Student: The target is an HTH araC/xylS-type domain-containing protein from an unclassified Hyphomicrobium, possibly just one domain of it.

Target sequence: MKPEPYATSMNINPGPQRPRSDPFLQRVHAIIDEWIEGEWERKEAIRAEALALGWNPERAARYQDAILTTHRLAMRVDGMSEATFRRELQKLKAPRPGELIRKARIRFAAKLLTDTRLRVNKVAKRAGYDNEKHFTDAFRAEFKTTPSDYRRRFINGDETQD

Starting minibinder: MSEAERLFDEYISAVEKAARDATPETVKRVARAFERFPELASDAFMEVLIHKAVDIMRSAPKDTLERFIRLLSERGPRFDELVRHLAALL

Predicted starting complex, target first:
Amino acid sequence: MKPEPYATSMNINPGPQRPRSDPFLQRVHAIIDEWIEGEWERKEAIRAEALALGWNPERAARYQDAILTTHRLAMRVDGMSEATFRRELQKLKAPRPGELIRKARIRFAAKLLTDTRLRVNKVAKRAGYDNEKHFTDAFRAEFKTTPSDYRRRFINGDETQD
Amino acid sequence: MSEAERLFDEYISAVEKAARDATPETVKRVARAFERFPELASDAFMEVLIHKAVDIMRSAPKDTLERFIRLLSERGPRFDELVRHLAALL
Repeated sequence: MKPEPYATSMNINPGPQRPRSDPFLQRVHAIIDEWIEGEWERKEAIRAEALALGWNPERAARYQDAILTTHRLAMRVDGMSEATFRRELQKLKAPRPGELIRKARIRFAAKLLTDTRLRVNKVAKRAGYDNEKHFTDAFRAEFKTTPSDYRRRFINGDETQD
Repeated sequence: MSEAERLFDEYISAVEKAARDATPETVKRVARAFERFPELASDAFMEVLIHKAVDIMRSAPKDTLERFIRLLSERGPRFDELVRHLAALL
């Protein structure tokens, strides 16, 4: 019996498209992106509610807990434990949950740098970083340039494209 | 200190105590604090409470967590979402 060649799917690019088209991983990315894009507004809404309920302002700012964690992600994806979620990602040879989240935060920050005029420390906070230095280091690791230089290149690139 | 702020502190303290020793009394204190919050706070704030309990119980011994979940479940369906999150730690 001749085994069906890998290319029964003798279609154009079966290998490169499989990781991108995996429904589970697509859903994971969508949940991460949606959460991160709304995370700052949810934090501010929780803070505002605590203040309206009479909380001390410093405590309200401290207890605004809307940051995406691996537990929150696993529960939101399919109600699974962290361990199960990590194992499912490993089966797909996908990055670990923390790396997926971190990369999404930095890509969102890059979008903020080009789409807004927020100062770098504000971009860092919106992307979920409490410390600008940690943000800058993470941004440089991903994009191989500083946040300020990234924004400047975008502006200069737009001008030279004419 | 506001009523909501005192209830939050009571909830956290009760969860911490139950994480050390899950008994009908310690779990009762958690349940009584938790069930009062829907009258005071939005669903978003309720998620904060759930995740604080998850963070605290993550460090609890497994048998303590199992006992906490059982005792909390026995108090009724209003705790089902909290139980679901805590069960994911097992």

Tutor: Every structure and outcome here is a model's prediction, untested by experiment.

Student: In the binder, Ala44 grazes target Ile46, and Ala88 lies near target His71, Met75, Met80 and Ser81. Would you keep A44L/A88G or drop it?

Tutor: Either way; predicted binding doesn't shift, so the starting design remains the running best. Leu44 packs against target Ala45 and Ile46, and Gly88 forms a backbone-to-backbone hydrogen bond with target Glu82. Binder His51 loses its hydrogen bond to target Arg72, perhaps offsetting those gains.

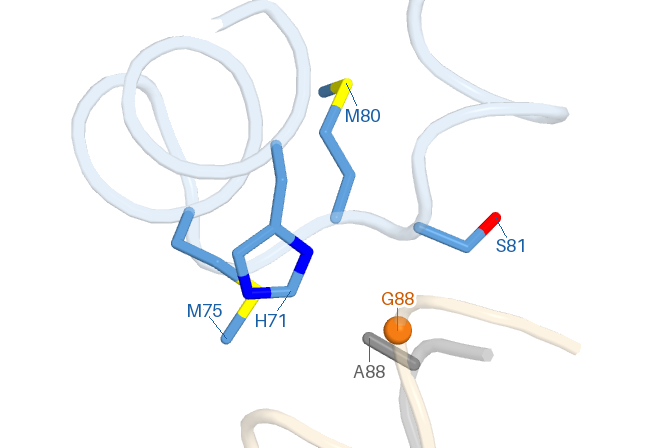
A88G beside target His71, Met75, Met80 and Ser81, with the old side chain gray, the new one orange and target residues blue. Throughout, dashed lines are the polar contacts of just the one model drawn; the text goes by what most predictions agree on, which may be fewer bonds.

Student: Binder Pro38, in helix 2, has no steady target contact. How does P38R/A88G compare with the running best?

Tutor: It is predicted to bind better, and both edits carry forward. Gly88 again bonds to the backbone of target Glu82, plausibly because losing the methyl group lets the chains approach. Arg38 finds no lasting partner, so the contacts don't explain why this pairing does better than the previous one.

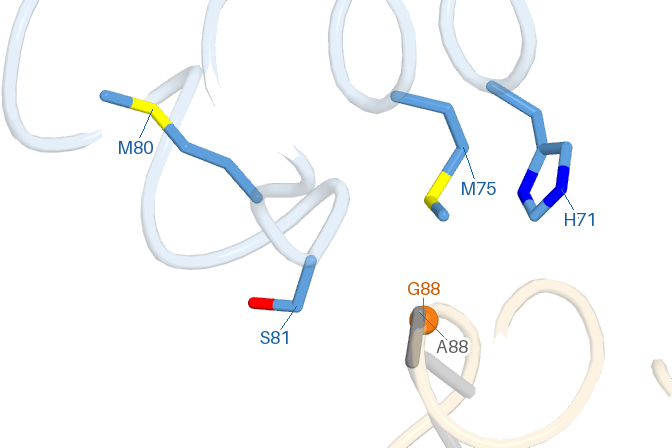
A88G with target His71, Met75, Met80 and Ser81.

Student: Binder Tyr11 makes no steady target contact, while His85 rests on target Met75. Does Y11F/H85Q improve affinity?

Tutor: No, predicted affinity is steady, and neither edit is kept. Phe11 stays off the target, and Gln85 makes a backbone hydrogen bond with target His71. Binder Phe45 and Leu89 gain packing while His51 and Arg84 lose contacts, which looks like an even trade.

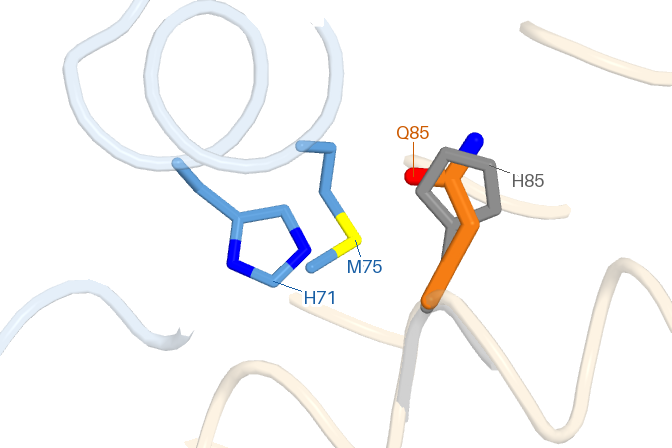
H85Q with target His71 and Met75.

Student: Binder Glu5 and Phe8 both touch target Trp55, and Glu5 also bonds to the target's Asn56 backbone and Arg59. Binder Ser42 hydrogen-bonds to target Glu49, and Val54 meets target His71. Is E5P/F8M/S42N/V54F bad news?

Tutor: Yes, modelled binding suffers badly. Met8, Asn42 and Phe54 keep the old partners, but Pro5 retains only the packing on target Trp55. Proline cannot form the salt bridge to target Arg59, a likely cost, though binder Gly88 also loses its backbone bond.

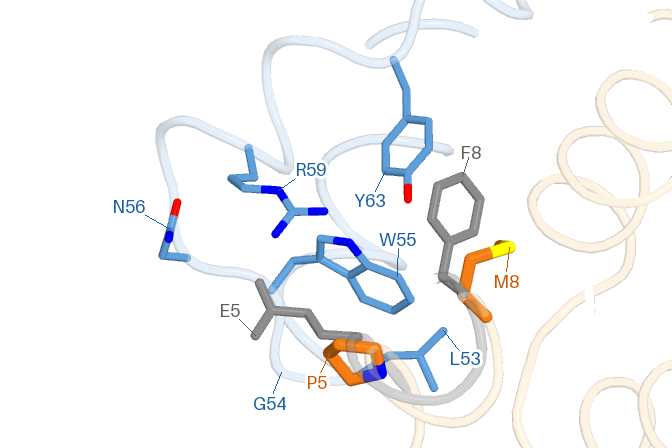
E5P/F8M near target Trp55, Asn56, Arg59 and Tyr63.

Student: Binder Ala41 brushes target Glu49 and Leu53, Ala44 has no steady contact, His51 bonds to target Arg72, and His85 sits on target Met75. Is binding lower or higher after A41I/A44F/H51V/H85T?

Tutor: Much lower, by prediction. Ile41 stays marginal, Phe44 covers target Arg42, Ala45 and Ile46, and Thr85 makes a backbone bond with target His71. Val51 lies against target Asp65 and Arg72 without hydrogen bonding. A greasy side chain between charges may be unfavorable, and these β-branched replacements may also strain the binder's helices.

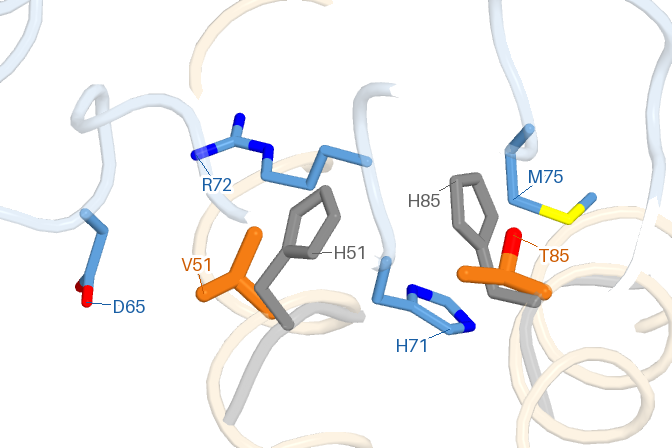
H51V/H85T with target Asp65, His71, Arg72 and Met75.

Student: Binder Ala4 touches target Leu53, and Val48 touches target Ile46, Tyr63 and Asp65. Binder Glu39 and Ala44 lack steady contacts. Keep or drop A4S/E39A/A44L/V48M?

Tutor: Keep it; predicted binding improves, making this the running best. Ser4's hydroxyl offers hydrogen bonding that alanine's methyl cannot, and the residue now bonds to the target's Leu53 backbone and Trp55. Leu44 packs on target Arg42 and Ile46, Met48 also meets Ile46, and Ala39 stays clear. Binder His85 and Leu89 gain contacts with target His71. Better polar pairing and hydrophobic cover probably help, but no single edit can take the credit.

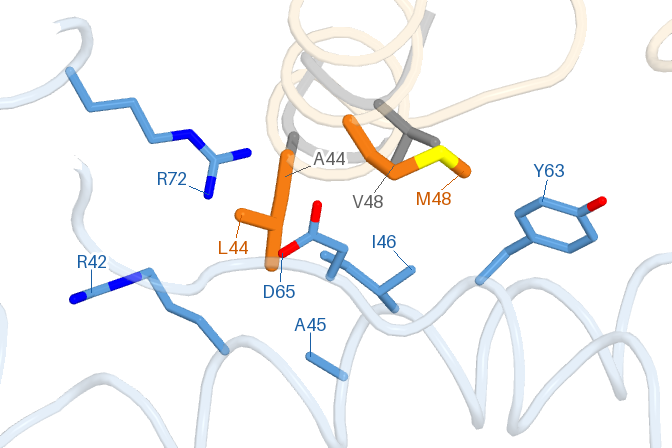
V48M/A44L near target Arg42, Ile46, Tyr63 and Asp65.

Student: Binder Asp9 pairs with target Arg59, Leu44 covers target Arg42 and Ile46, Phe45 lies on target Ile46, Glu49, Ala50 and Trp55, and His85 engages target His71 and Met75. How does D9E/L44F/F45V/H85R compare?

Tutor: It is predicted to bind far worse. No reliable bound arrangement emerges, so there are no new contacts to interpret. Shrinking Phe45 to valine could leave a gap against that largely hydrophobic patch, but that is a guess.

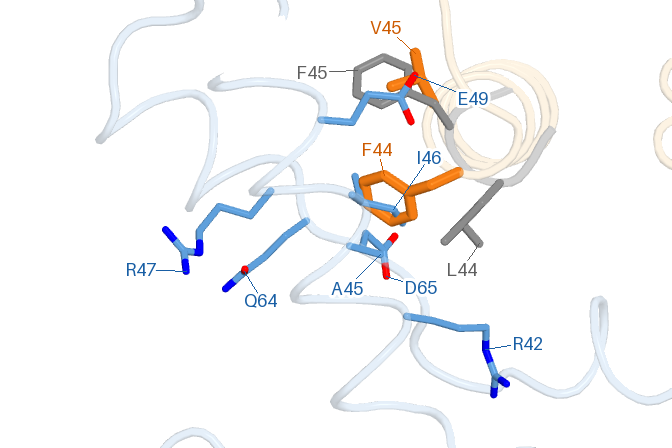
F45V/L44F laid onto the earlier design's pose, near target Arg42, Ala45, Ile46 and Glu49.

Student: Binder Lys52 packs on target Tyr63 and forms a salt bridge with target Asp65, while Leu89 touches target His71. Does K52E/L89Y raise affinity?

Tutor: No, predicted affinity drops. Glu52 keeps the packing but puts a negative charge beside target Asp65, probably turning attraction into repulsion. Tyr89 adds a hydrogen bond to target His71, yet binder His85 and Gly88 each lose one, so either edit could contribute.

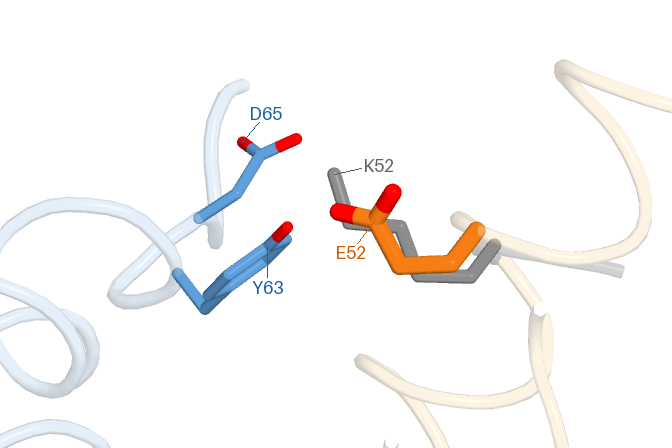
K52E with target Tyr63 and Asp65.

Student: Binder Ser4 bonds to target Leu53 and Trp55, Ala41 skims target Glu49, and Arg58 and Gly88 both engage target Glu82. Is S4A/A41L/R58Q/G88L bad for binding?

Tutor: Yes, the computed loss is large. Ala4 merely packs on target Leu53, Leu41 remains peripheral, and Gln58 gives up the salt bridge. Leu88 contacts target His71, Met75, Met80 and Ser81 but loses the backbone bond, and binder His85 stops bonding to target His71. The extra packing apparently cannot repay the polar losses.

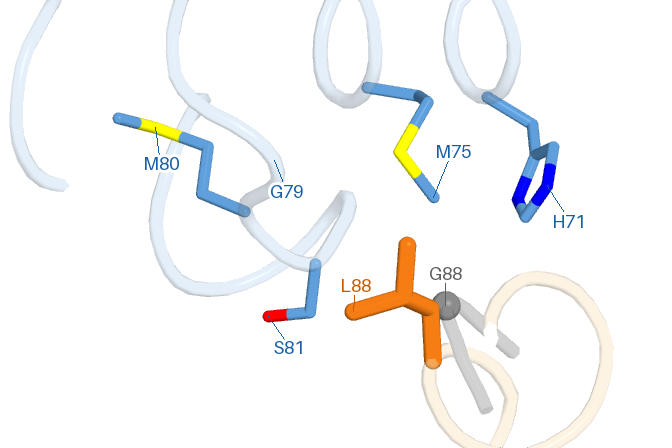
G88L with target His71, Met75, Gly79, Met80 and Ser81.

Student: Binder Lys52 still holds target Tyr63 and Asp65, and Met57 has no steady partner. Lower or higher after K52H/M57F?

Tutor: Neither; predicted binding is essentially the same, and the running best stands. Phe57 makes no steady contact, and His52 keeps target Tyr63 without the salt bridge. That suggests the bridge is dispensable, and that Glu52's trouble, if any, lies in repulsion.

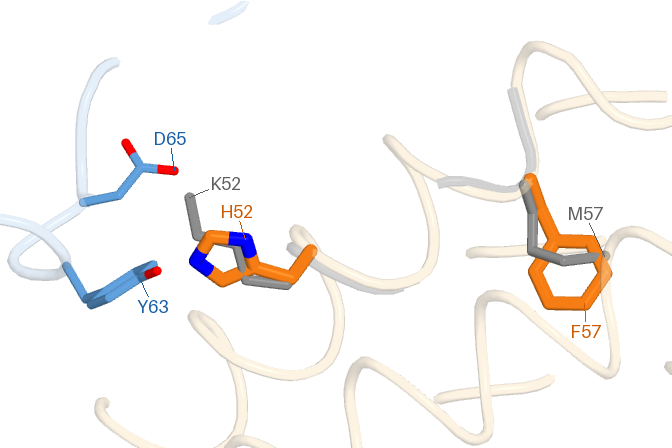
K52H/M57F with target Tyr63 and Asp65.

Student: Binder Phe45 spans target Ile46, Glu49, Ala50 and Trp55, and Val54 touches target His71. Would you keep F45L/V54M?

Tutor: Drop it; modelled binding falls sharply. Met54 still meets target His71, but Leu45 retains only target Glu49. Binder Ser4, Met48 and Lys52 lose contacts too. Leucine seems unable to fill the ring's space, although Met54 may share the blame.

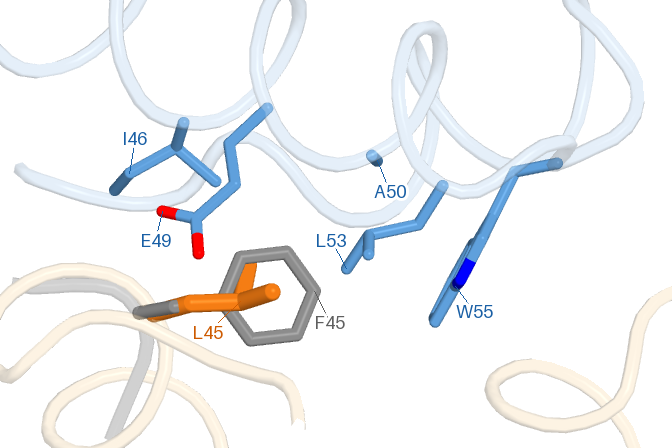
F45L with target Ile46, Glu49, Ala50, Leu53 and Trp55.

Student: Binder Leu40 just reaches target Glu49 and Leu53, Leu44 covers target Arg42 and Ile46, Phe45 fills its patch, and Lys52 meets target Tyr63 and Asp65. How does L40Q/L44M/F45R/K52L compare with the running best?

Tutor: Its predicted binding is far weaker. Gln40 stays marginal, Met44 trades target Ile46 for Ala45, and Leu52 loses both partners. Arg45 packs on target Ile46, Glu49 and Trp55 without a salt bridge, so it may be burying an unpaired charge.

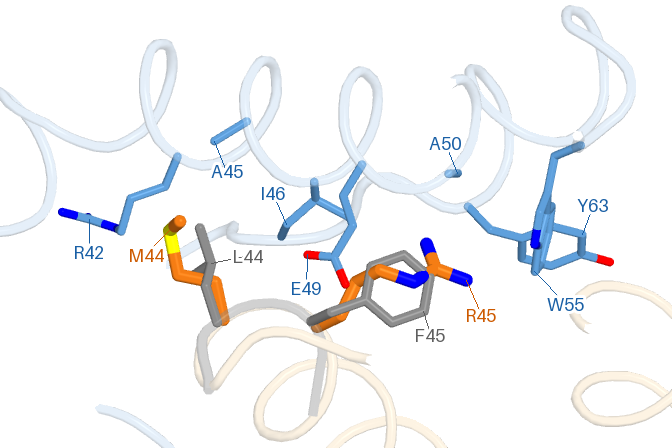
F45R/L44M near target Arg42, Ala45, Ile46, Glu49 and Trp55.

Student: Binder Arg84 hardly touches target Met75, and Gly88 bonds to the backbone of target Glu82. Does R84F/G88Y improve affinity?

Tutor: No, computed affinity falls. Both rings pack on target Met75, and Tyr88 also reaches the target's Gly79 to Ser81, bonding to the Gly79 backbone. However, the bond to target Glu82 disappears, as with Leu88, and binder His85 and Leu89 lose contacts with target His71. Bulk here may push helix 5 out of place.

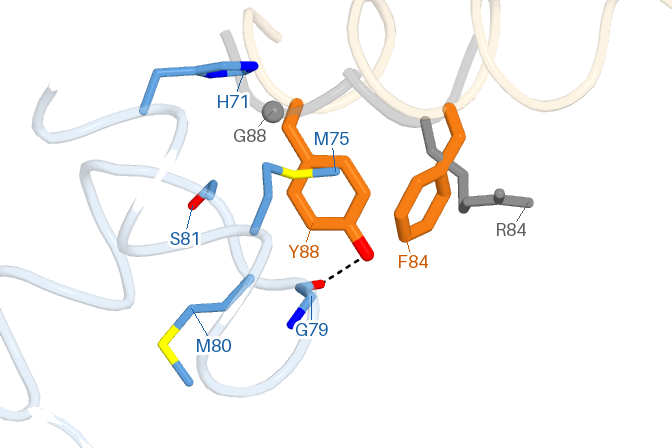
G88Y/R84F with target His71, Met75, Gly79, Met80 and Ser81.

Student: Binder His51 now bonds to target Asp65 and packs on target Arg72, beside Lys52 on target Tyr63 and Asp65. Is H51Q/K52H bad news?

Tutor: No, the prediction is neutral, and neither edit is adopted. Gln51 packs on target Arg72 and hydrogen-bonds to it instead, while His52 again keeps only target Tyr63. Polar side chains seem fairly exchangeable here.

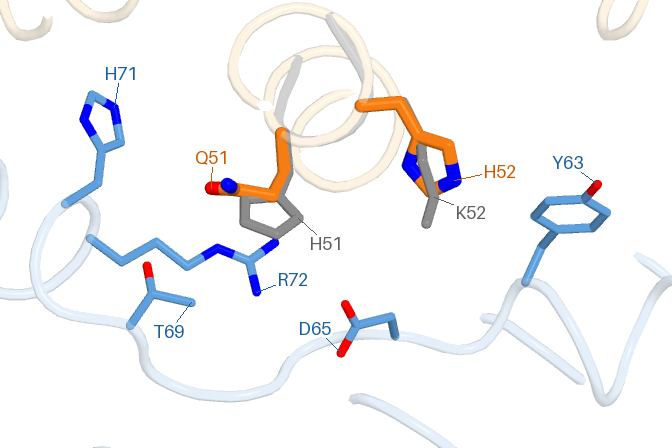
H51Q/K52H near target Tyr63, Asp65 and Arg72.

Student: Binder Ser4, Glu5 and Phe8 surround target Trp55, with Glu5 also pairing with target Arg59 and Phe8 touching target Tyr63. Binder Met48 rests on target Ile46. Lower or higher after S4M/E5R/F8L/M48I?

Tutor: Far lower in the prediction, with no trustworthy placement of the binder. Chemistry suggests that Arg5 would repel target Arg59 and that Met4 would forfeit the hydroxyl's bonding, but no contacts are available to confirm either.

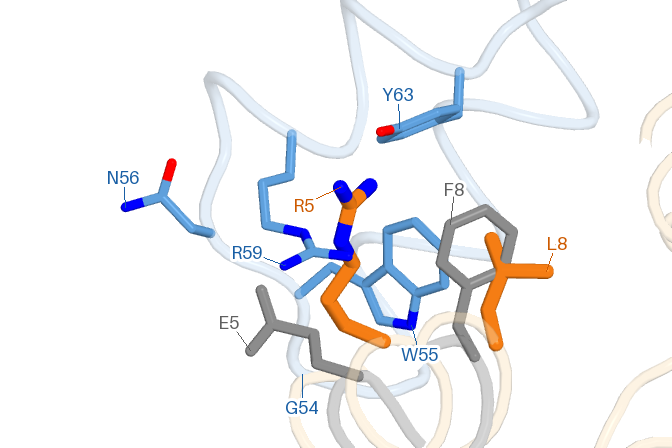
E5R/F8L laid onto the earlier design's pose, near target Trp55, Asn56, Arg59 and Tyr63.

Student: Binder Ser2 touches target Gly54, Phe45 sits between target Ile46 and Trp55, His51 meets target Asp65 and Arg72, and Arg58 pairs with target Glu82. Keep or drop S2H/F45M/H51Q/R58T?

Tutor: Drop it; expected binding suffers greatly. His2 gains a bond to the target's Leu53 backbone and Gln51 bonds to target Arg72, but Thr58 loses the salt bridge. Both Met45 and binder Met48 lose target Ile46. Since Gln51 is tolerated alongside His52, the lost ring and charge are likelier causes.

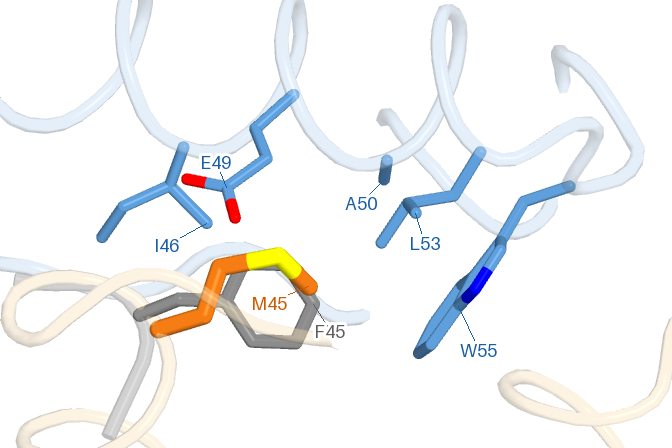
F45M with target Ile46, Glu49, Ala50, Leu53 and Trp55.

Student: Binder Phe37 grazes target Leu53 and Trp55, Met48 packs on target Ile46, His51 meets target Asp65 and Arg72, and Arg84 skims target Met75. How does F37I/M48R/H51Y/R84K compare?

Tutor: It is predicted to bind much worse. Ile37 leaves the target, Lys84 stays marginal, and Tyr51 packs on target Arg72 without a hydrogen bond. Arg48 bonds to the target's Tyr63 and Asp65 backbones and pairs with Asp65, but sits near the like charge of target Arg72. Binder Lys52 loses its partners and Phe45 leaves target Ile46, so the arginine may disrupt more than it adds.

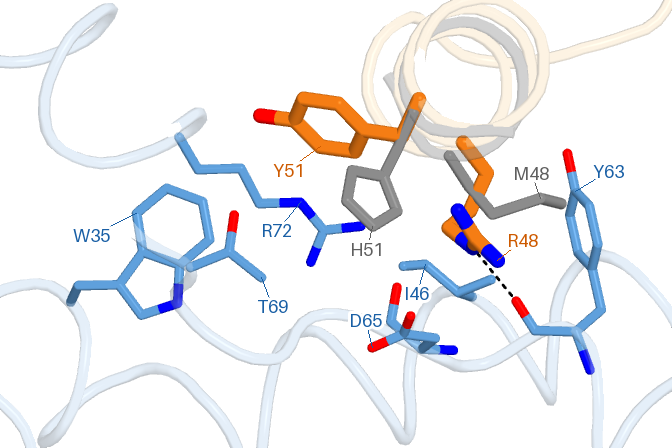
M48R/H51Y near target Ile46, Tyr63, Asp65 and Arg72.

Student: Which design is best overall?

Tutor: The one combining P38R/A88G with A4S/E39A/A44L/V48M. It has a confidently modelled interface and is predicted to bind far better than the starting design.

Its sequence: MSESERLFDEYISAVEKAARDATPETVKRVARAFERFRALASDLFMEMLIHKAVDIMRSAPKDTLERFIRLLSERGPRFDELVRHLAGLL

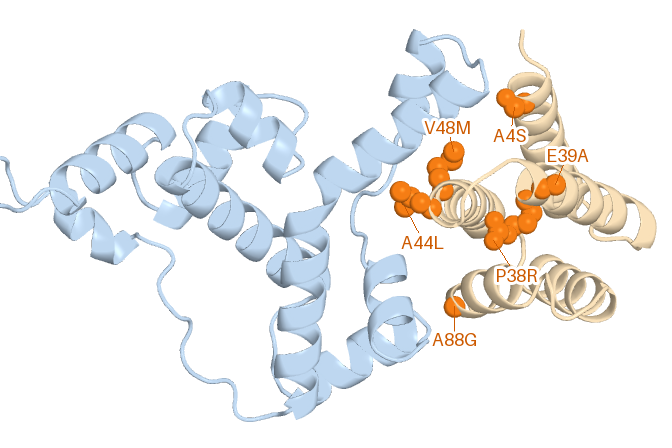
The whole final complex, with the target pale blue, the binder pale orange and side chains that differ from the start as orange spheres.

Student: What does this target want from a binder?

Tutor: The predictions favor a hydrophobic center framed by matched polar contacts, though edits come in groups and individual roles are inferred. At the center, they favor an aromatic Phe45 on target Ile46, Ala50 and Trp55, flanked by hydrophobic Leu44 and Met48, with Ser42 bonding to target Glu49. In binder helix 1, they favor a small hydrogen-bonding Ser4, Phe8 against target Trp55 and Tyr63, and acidic Glu5 and Asp9 facing target Arg59.

Near target Asp65 and Arg72, histidine or glutamine suits binder position 51, and lysine or histidine suits 52. Further along, the predictions favor positive Arg58 and tiny Gly88 for target Glu82, with binder Val54, His85 and Leu89 against target His71.

They argue against replacing the binder's Phe45, losing the acid at 5 or the base at 58, putting an acid at 52 or arginine at 48, and adding bulk at 88, where extra packing comes at the expense of the backbone hydrogen bond.